Sequence changes in a minibinder against YE1478

The target was the RCK C-terminal domain of the putative transport protein YE1478 from Yersinia enterocolitica serotype O:8 / biotype 1B.

Target sequence: KEVFDRDLLDMRIVTEEIVVKNSNAVGKRLSHLKLTDHGCFLNRVIRSQIEMPIDDNVVLNKGDVLQVSGDARRVKSVAEKIGF

Starting binder sequence: DRVERAYKRYKRMVKDLLKILKEVKDKKYREEIKNFLKELEEHFQRAVKEGKSEEKLLELLNRAMENVEKLGRIVEEKIARERAQ

All structures and all effects on binding described here were computed rather than measured.

Design 1. With Y29T/R63I/K70F/Q85W present, the binder's predicted hold was looser than that of the starting sequence, the initial template (the best design so far). Binder Tyr29 had lain against target Phe41, Leu42 and Asn43 and hydrogen-bonded to Asn43, whereas the shorter threonine reached only Phe41. Binder Arg63's hydrogen bond to the target's Leu9 backbone also disappeared. New packing by the other three side chains apparently could not compensate.

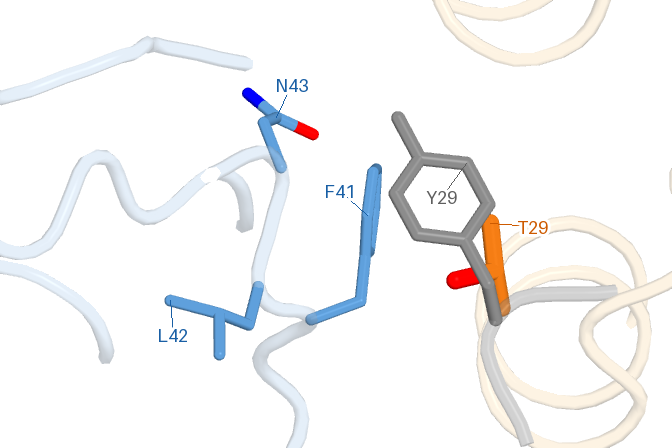
Y29T beside target Phe41, Leu42 and Asn43, with the old side chain gray, the new one orange and target residues blue. Throughout, dashed lines are the polar contacts of just the one model drawn; the discussion ignores those that don't recur across predictions.

Design 2. The binder was altered by E39F/L40A, and its modelled grip loosened. Binder Phe39 lay against target Leu8 and Met11 but could not replace glutamate's salt bridge to target Arg74. Binder Ala40 only grazed target Met11, where leucine had covered both Leu8 and Met11.

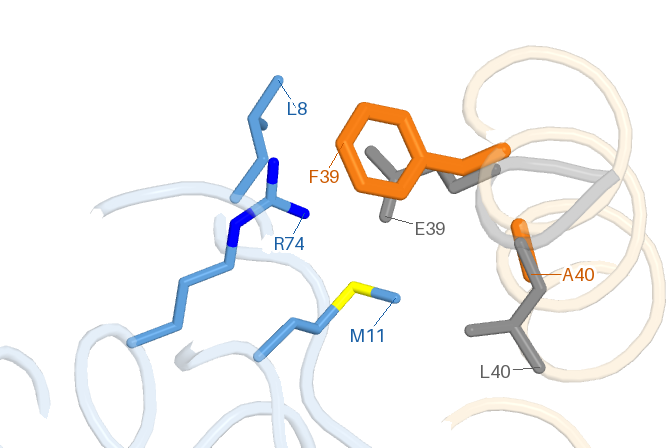
E39F/L40A with target Leu8, Met11 and Arg74.

Design 3. Following H43F/R63M, predicted affinity decreased. Binder Phe43 kept histidine's contacts with target Leu8 and Met11 and added Asp7, a charged neighbour ill suited to a nonpolar ring. Binder Met63 still touched target Leu9 but lacked arginine's hydrogen bond to its backbone. Either loss of polarity could have mattered.

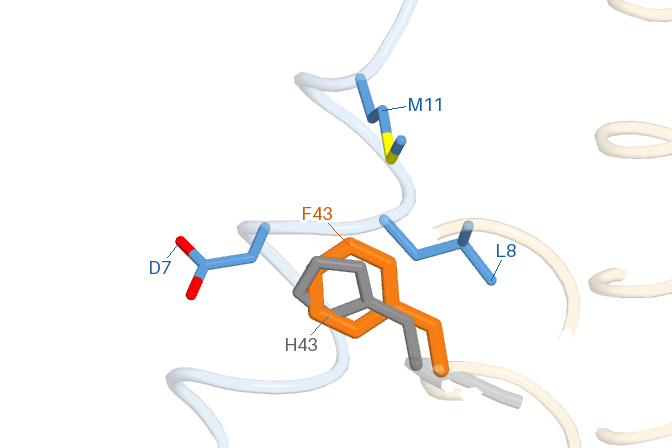
H43F with target Asp7, Leu8 and Met11.

Design 4. Relative to the template, K56F/L60Y probably bound worse in the prediction. Binder Phe56 met target Asp5, Leu8 and Leu9, where lysine had hardly reached, while binder Tyr60 kept target Leu8 but lost Leu9. Salt bridges to target Asp56 and Arg74 vanished elsewhere, perhaps outweighing the added packing.

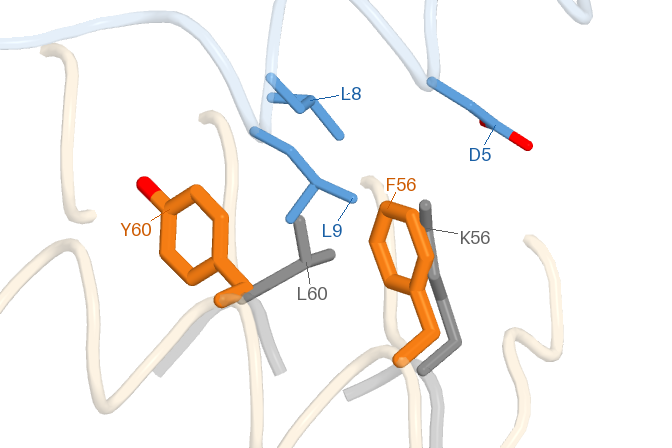
K56F/L60Y with target Asp5, Leu8 and Leu9.

Design 5. With E31K/E32G/E39L/L71I in place, the predicted hold stayed about the same, and the template was retained. Binder Gly32 and Ile71 gave up packing against target Phe41, and binder Leu39 lacked the salt bridge to target Arg74. A new hydrogen bond from binder Asn35 to the target's Thr36 backbone may have helped offset these losses.

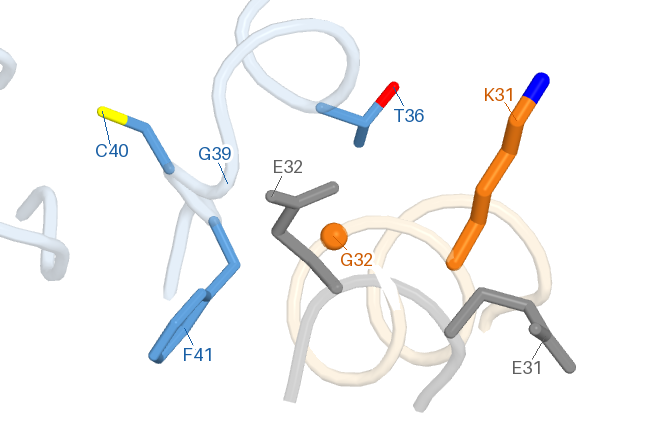
E31K/E32G with target Thr36, Gly39, Cys40 and Phe41.

Design 6. The binder received F36I/E59Y, and its computed grip weakened. Binder Ile36 kept phenylalanine's contacts with target Met11 and Ile13 and added Gly39 and Phe41, while binder position 59 switched from target Leu9 to Asp7. The cost may have lain elsewhere: binder Tyr29 lost packing, and the salt bridge to target Arg74 broke.

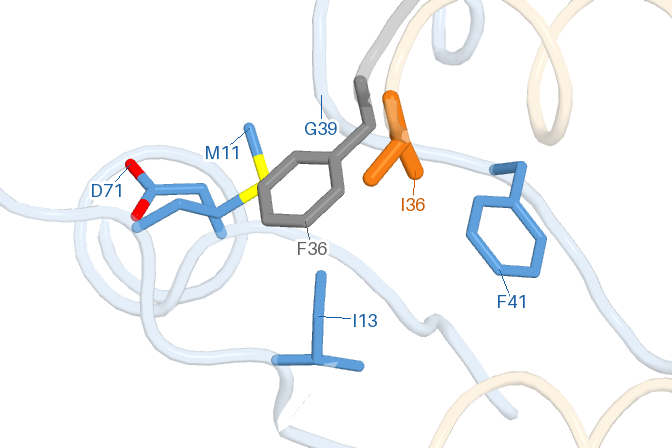
F36I with target Met11, Ile13, Gly39, Phe41 and Asp71.

Design 7. Predicted affinity following I74N/R81M fell far below the template's. Binder Ile74 had rested on target Ser69, and binder Arg81 had paired with target Glu51 while lying against Arg44 despite their like charges. The variant could not be placed reliably on the target, so no new contacts could explain the drop.

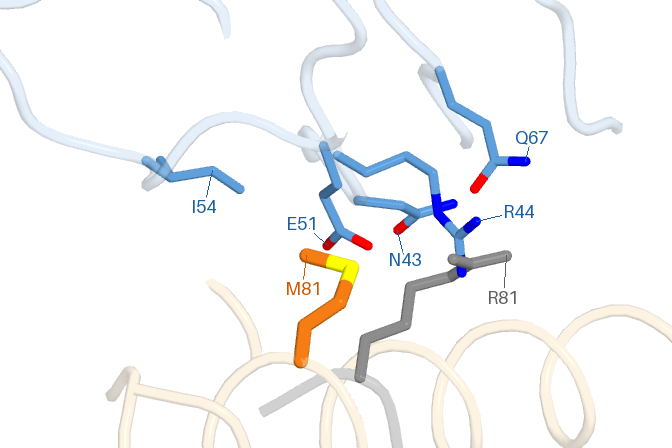
R81M with target Asn43, Arg44, Glu51, Ile54 and Gln67.

Design 8. Compared with the template, E39N/L40A was predicted to bind worse. Both shortened side chains merely brushed target Met11, giving up the salt bridge to target Arg74 and the packing against Leu8. Binder Phe36 also left target Met11, suggesting that this hydrophobic patch was now poorly covered.

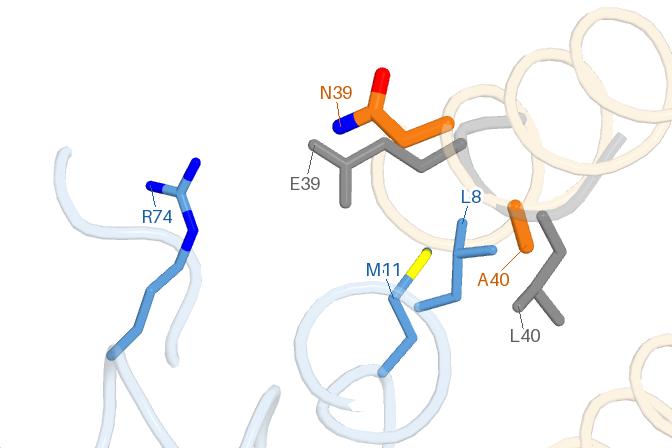
E39N/L40A with target Leu8, Met11 and Arg74.

Design 9. With E32G/E55R present, the predicted hold tightened, and this design became the template. Binder Glu32 had pressed against target Gly39 and Phe41, whereas glycine only skimmed the surface. Removing a carboxylate from beside an aromatic ring may have helped. Binder position 55 made no lasting contact before or after, but its charge reversal could also have contributed.

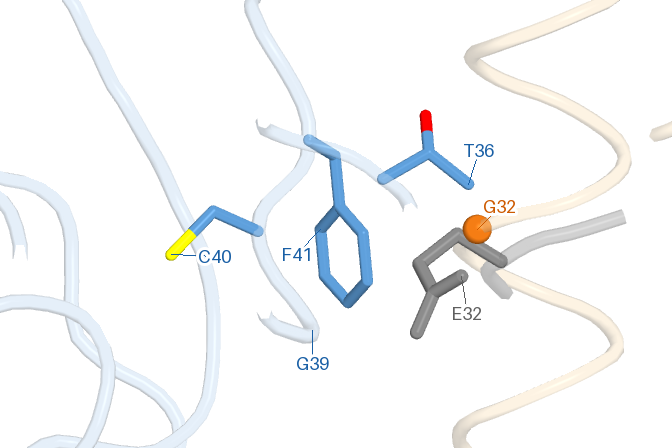
E32G with target Thr36, Gly39, Cys40 and Phe41.

Design 10. The binder was altered by I33V/E59K. Its modelled grip tightened, and both changes were carried forward. The smaller binder Val33 still rested on target Phe41, while binder position 59 lost its faint contact with target Leu9. Binder Phe36 exchanged target Phe41 for Asp71, but the contacts did not clearly explain the gain.

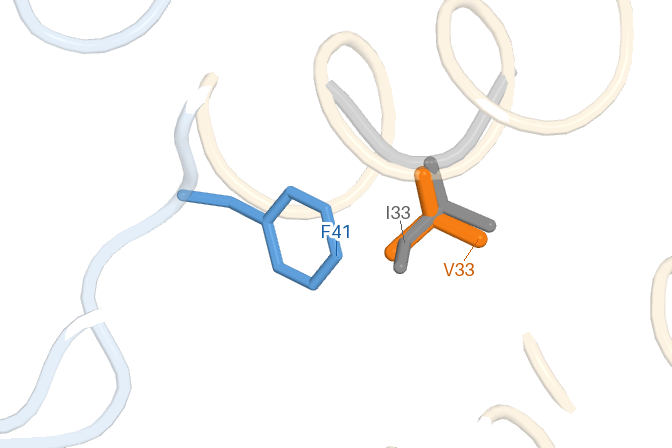
I33V with target Phe41.

Design 11. Following K28N/E39F/L40A/K70A, predicted affinity increased slightly, giving a new template. Binder Asn28 replaced a salt bridge to target Asp56 with a hydrogen bond, and binder Ala70 largely withdrew from target Ile13. Binder Phe39 traded glutamate's salt bridge for packing across target Met11, His38, Gly39 and Arg74, while binder Ala40 stayed against Met11. Because E39F/L40A had fared worse in design 2, its effect seemed to depend on the surrounding sequence.

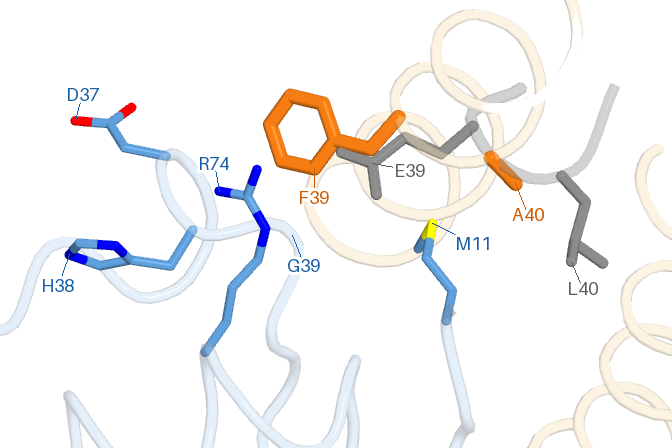
E39F/L40A with target Met11, His38, Gly39 and Arg74.

Design 12. Relative to the template, R12K/E31K was expected to bind about equally well, and it was not kept. Binder position 12 had no lasting target contact either way. Binder Lys31 leaned on target Thr36 as glutamate had, suggesting that this contact tolerated either charge.

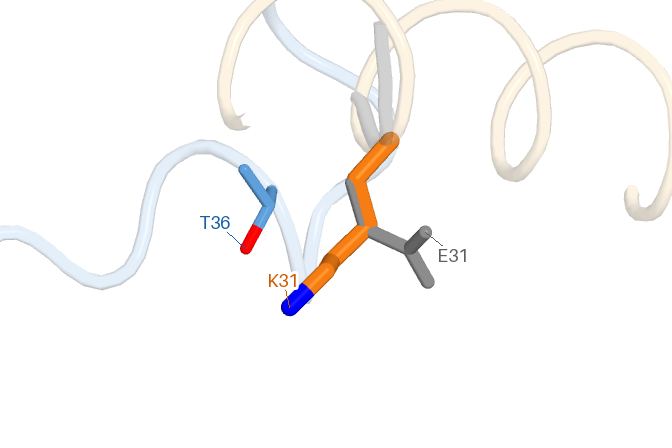
E31K with target Thr36.

Design 13. With G32T/H43W/K52E/L60A in place, the predicted hold loosened greatly. Binder Thr32 pressed on target Gly39 and Phe41, which glycine had only skimmed. Binder Trp43 met target Phe4, Asp7 and Leu8 instead of histidine's partners, Leu9 and Met11. The binder shifted, perhaps to accommodate the added bulk, and lost its hydrogen bond to target Asp56 along with some of its Tyr29 packing.

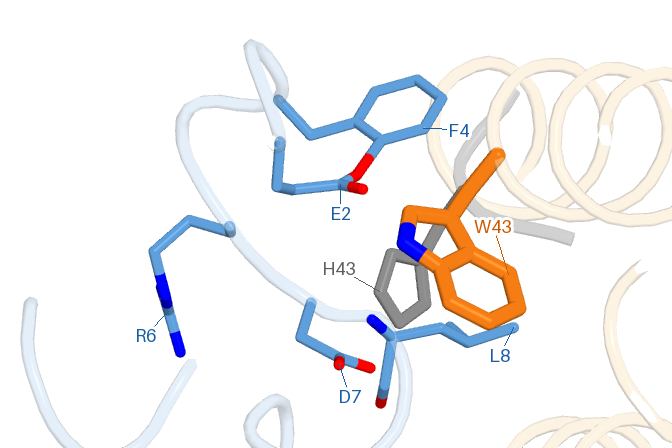
H43W with target Phe4, Asp7 and Leu8, the old binder laid onto the new pose.

Design 14. The binder received F39M/L60I. Its computed grip stayed much as it was, and the template stood. Binder Met39 preserved phenylalanine's contacts with target Met11 and Arg74, though not His38 or Gly39, so a long, flexible nonpolar side chain apparently sufficed. Binder Leu60 had only grazed target Asp10, leaving isoleucine little to lose.

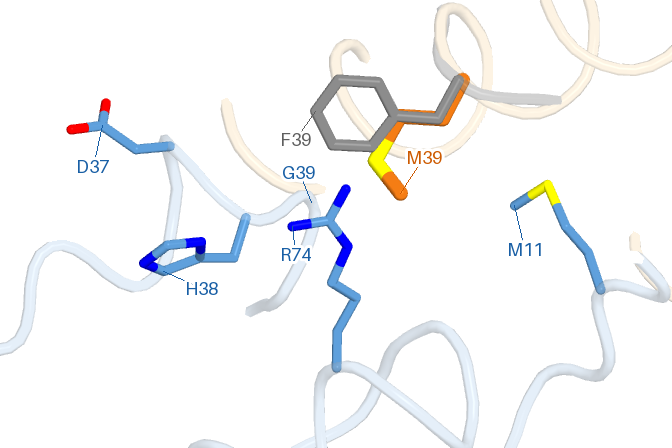
F39M with target Met11, His38, Gly39 and Arg74.

Design 15. Predicted affinity following A40Q/H43F decreased slightly. Both new side chains still touched target Met11, but binder Phe43 lacked histidine's contact with target Leu9. Binder Phe39 also came off target Met11, and the hydrogen bond to target Asp56 disappeared, possibly explaining the small decline.

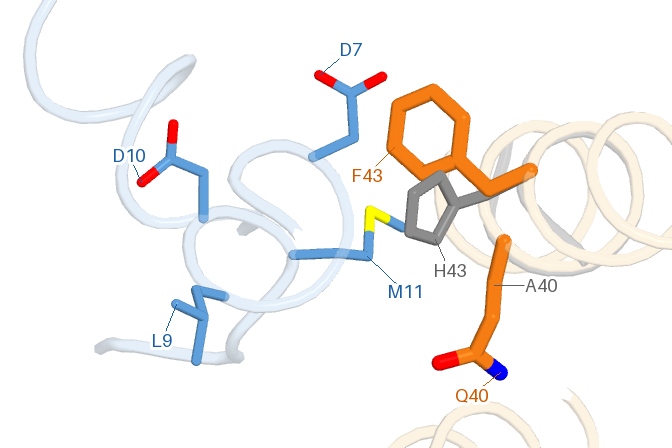
A40Q/H43F with target Asp7, Leu9, Asp10 and Met11.

Design 16. Against the template, G32T/F39I was predicted to bind far worse. Unlike glycine, binder Thr32 hydrogen-bonded to target Thr36 and sat against Cys40 and Phe41. However, binder Ile39 kept none of phenylalanine's contacts, and binder Asn35 lost its bond to the target's Thr36 backbone. Threonine may have wedged the helix away, isoleucine may have lacked reach, or both.

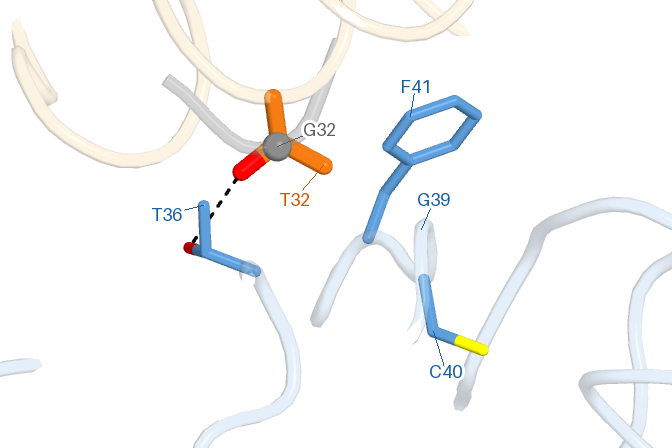
G32T with target Thr36, Gly39, Cys40 and Phe41.

Design 17. With Y29H/F39L present, the predicted hold loosened. Binder His29 preserved tyrosine's contact with target Phe41 and its hydrogen bond to Asn43, but not its packing against Leu42 and Asn43. Binder Leu39 reached only target Met11. Both smaller side chains plausibly covered too little surface.

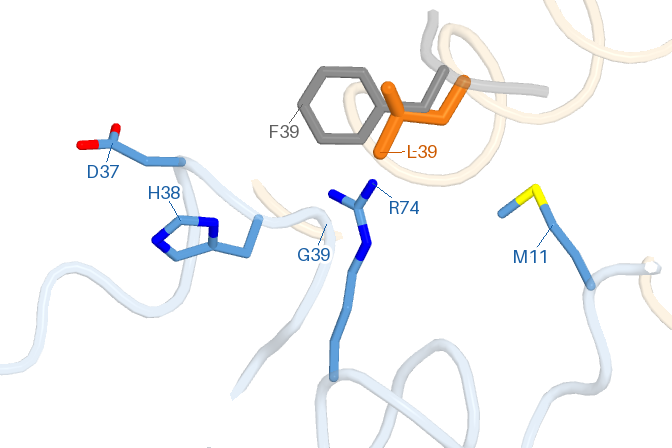
F39L with target Met11, His38, Gly39 and Arg74.

The best overall was design 11, which carried K28N/E32G/I33V/E39F/L40A/E55R/E59K/K70A. It was predicted to bind far better than the start, with a confidently modelled interface.

Final binder sequence: DRVERAYKRYKRMVKDLLKILKEVKDKNYREGVKNFLKFAEEHFQRAVKEGKSERKLLKLLNRAMENVEALGRIVEEKIARERAQ

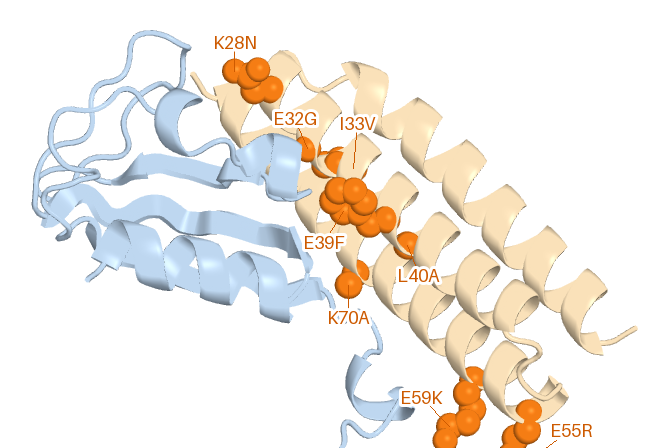
The final complex, with the target pale blue, the binder pale orange and side chains that differ from the start as orange spheres.

The predictions favored a binder whose second and third helices covered target Met11, Ile13 and Phe41 with nonpolar side chains, here binder Val33, Phe36, Leu71 and Ile74. Binder Tyr29 combined aromatic packing with a hydrogen bond to target Asn43. Binder Asn35, Asn67 and Lys78 supplied polar groups for the target's backbone, although these positions were never varied. In the final setting, the favored binder had glycine at 32, a small residue at 40, histidine at 43, and phenylalanine or methionine at 39 to span target Met11 and Arg74.

The predictions disfavored designs with threonine at binder position 32, smaller residues at 29, isoleucine at 36 or 39, larger rings at 43, or the joint replacement of Ile74 and Arg81. Since the changes came in groups, each of these preferences was an inference. Adding bulk simply to gain contacts was best avoided, as the modelled gains often came with lost packing or polar bonds elsewhere.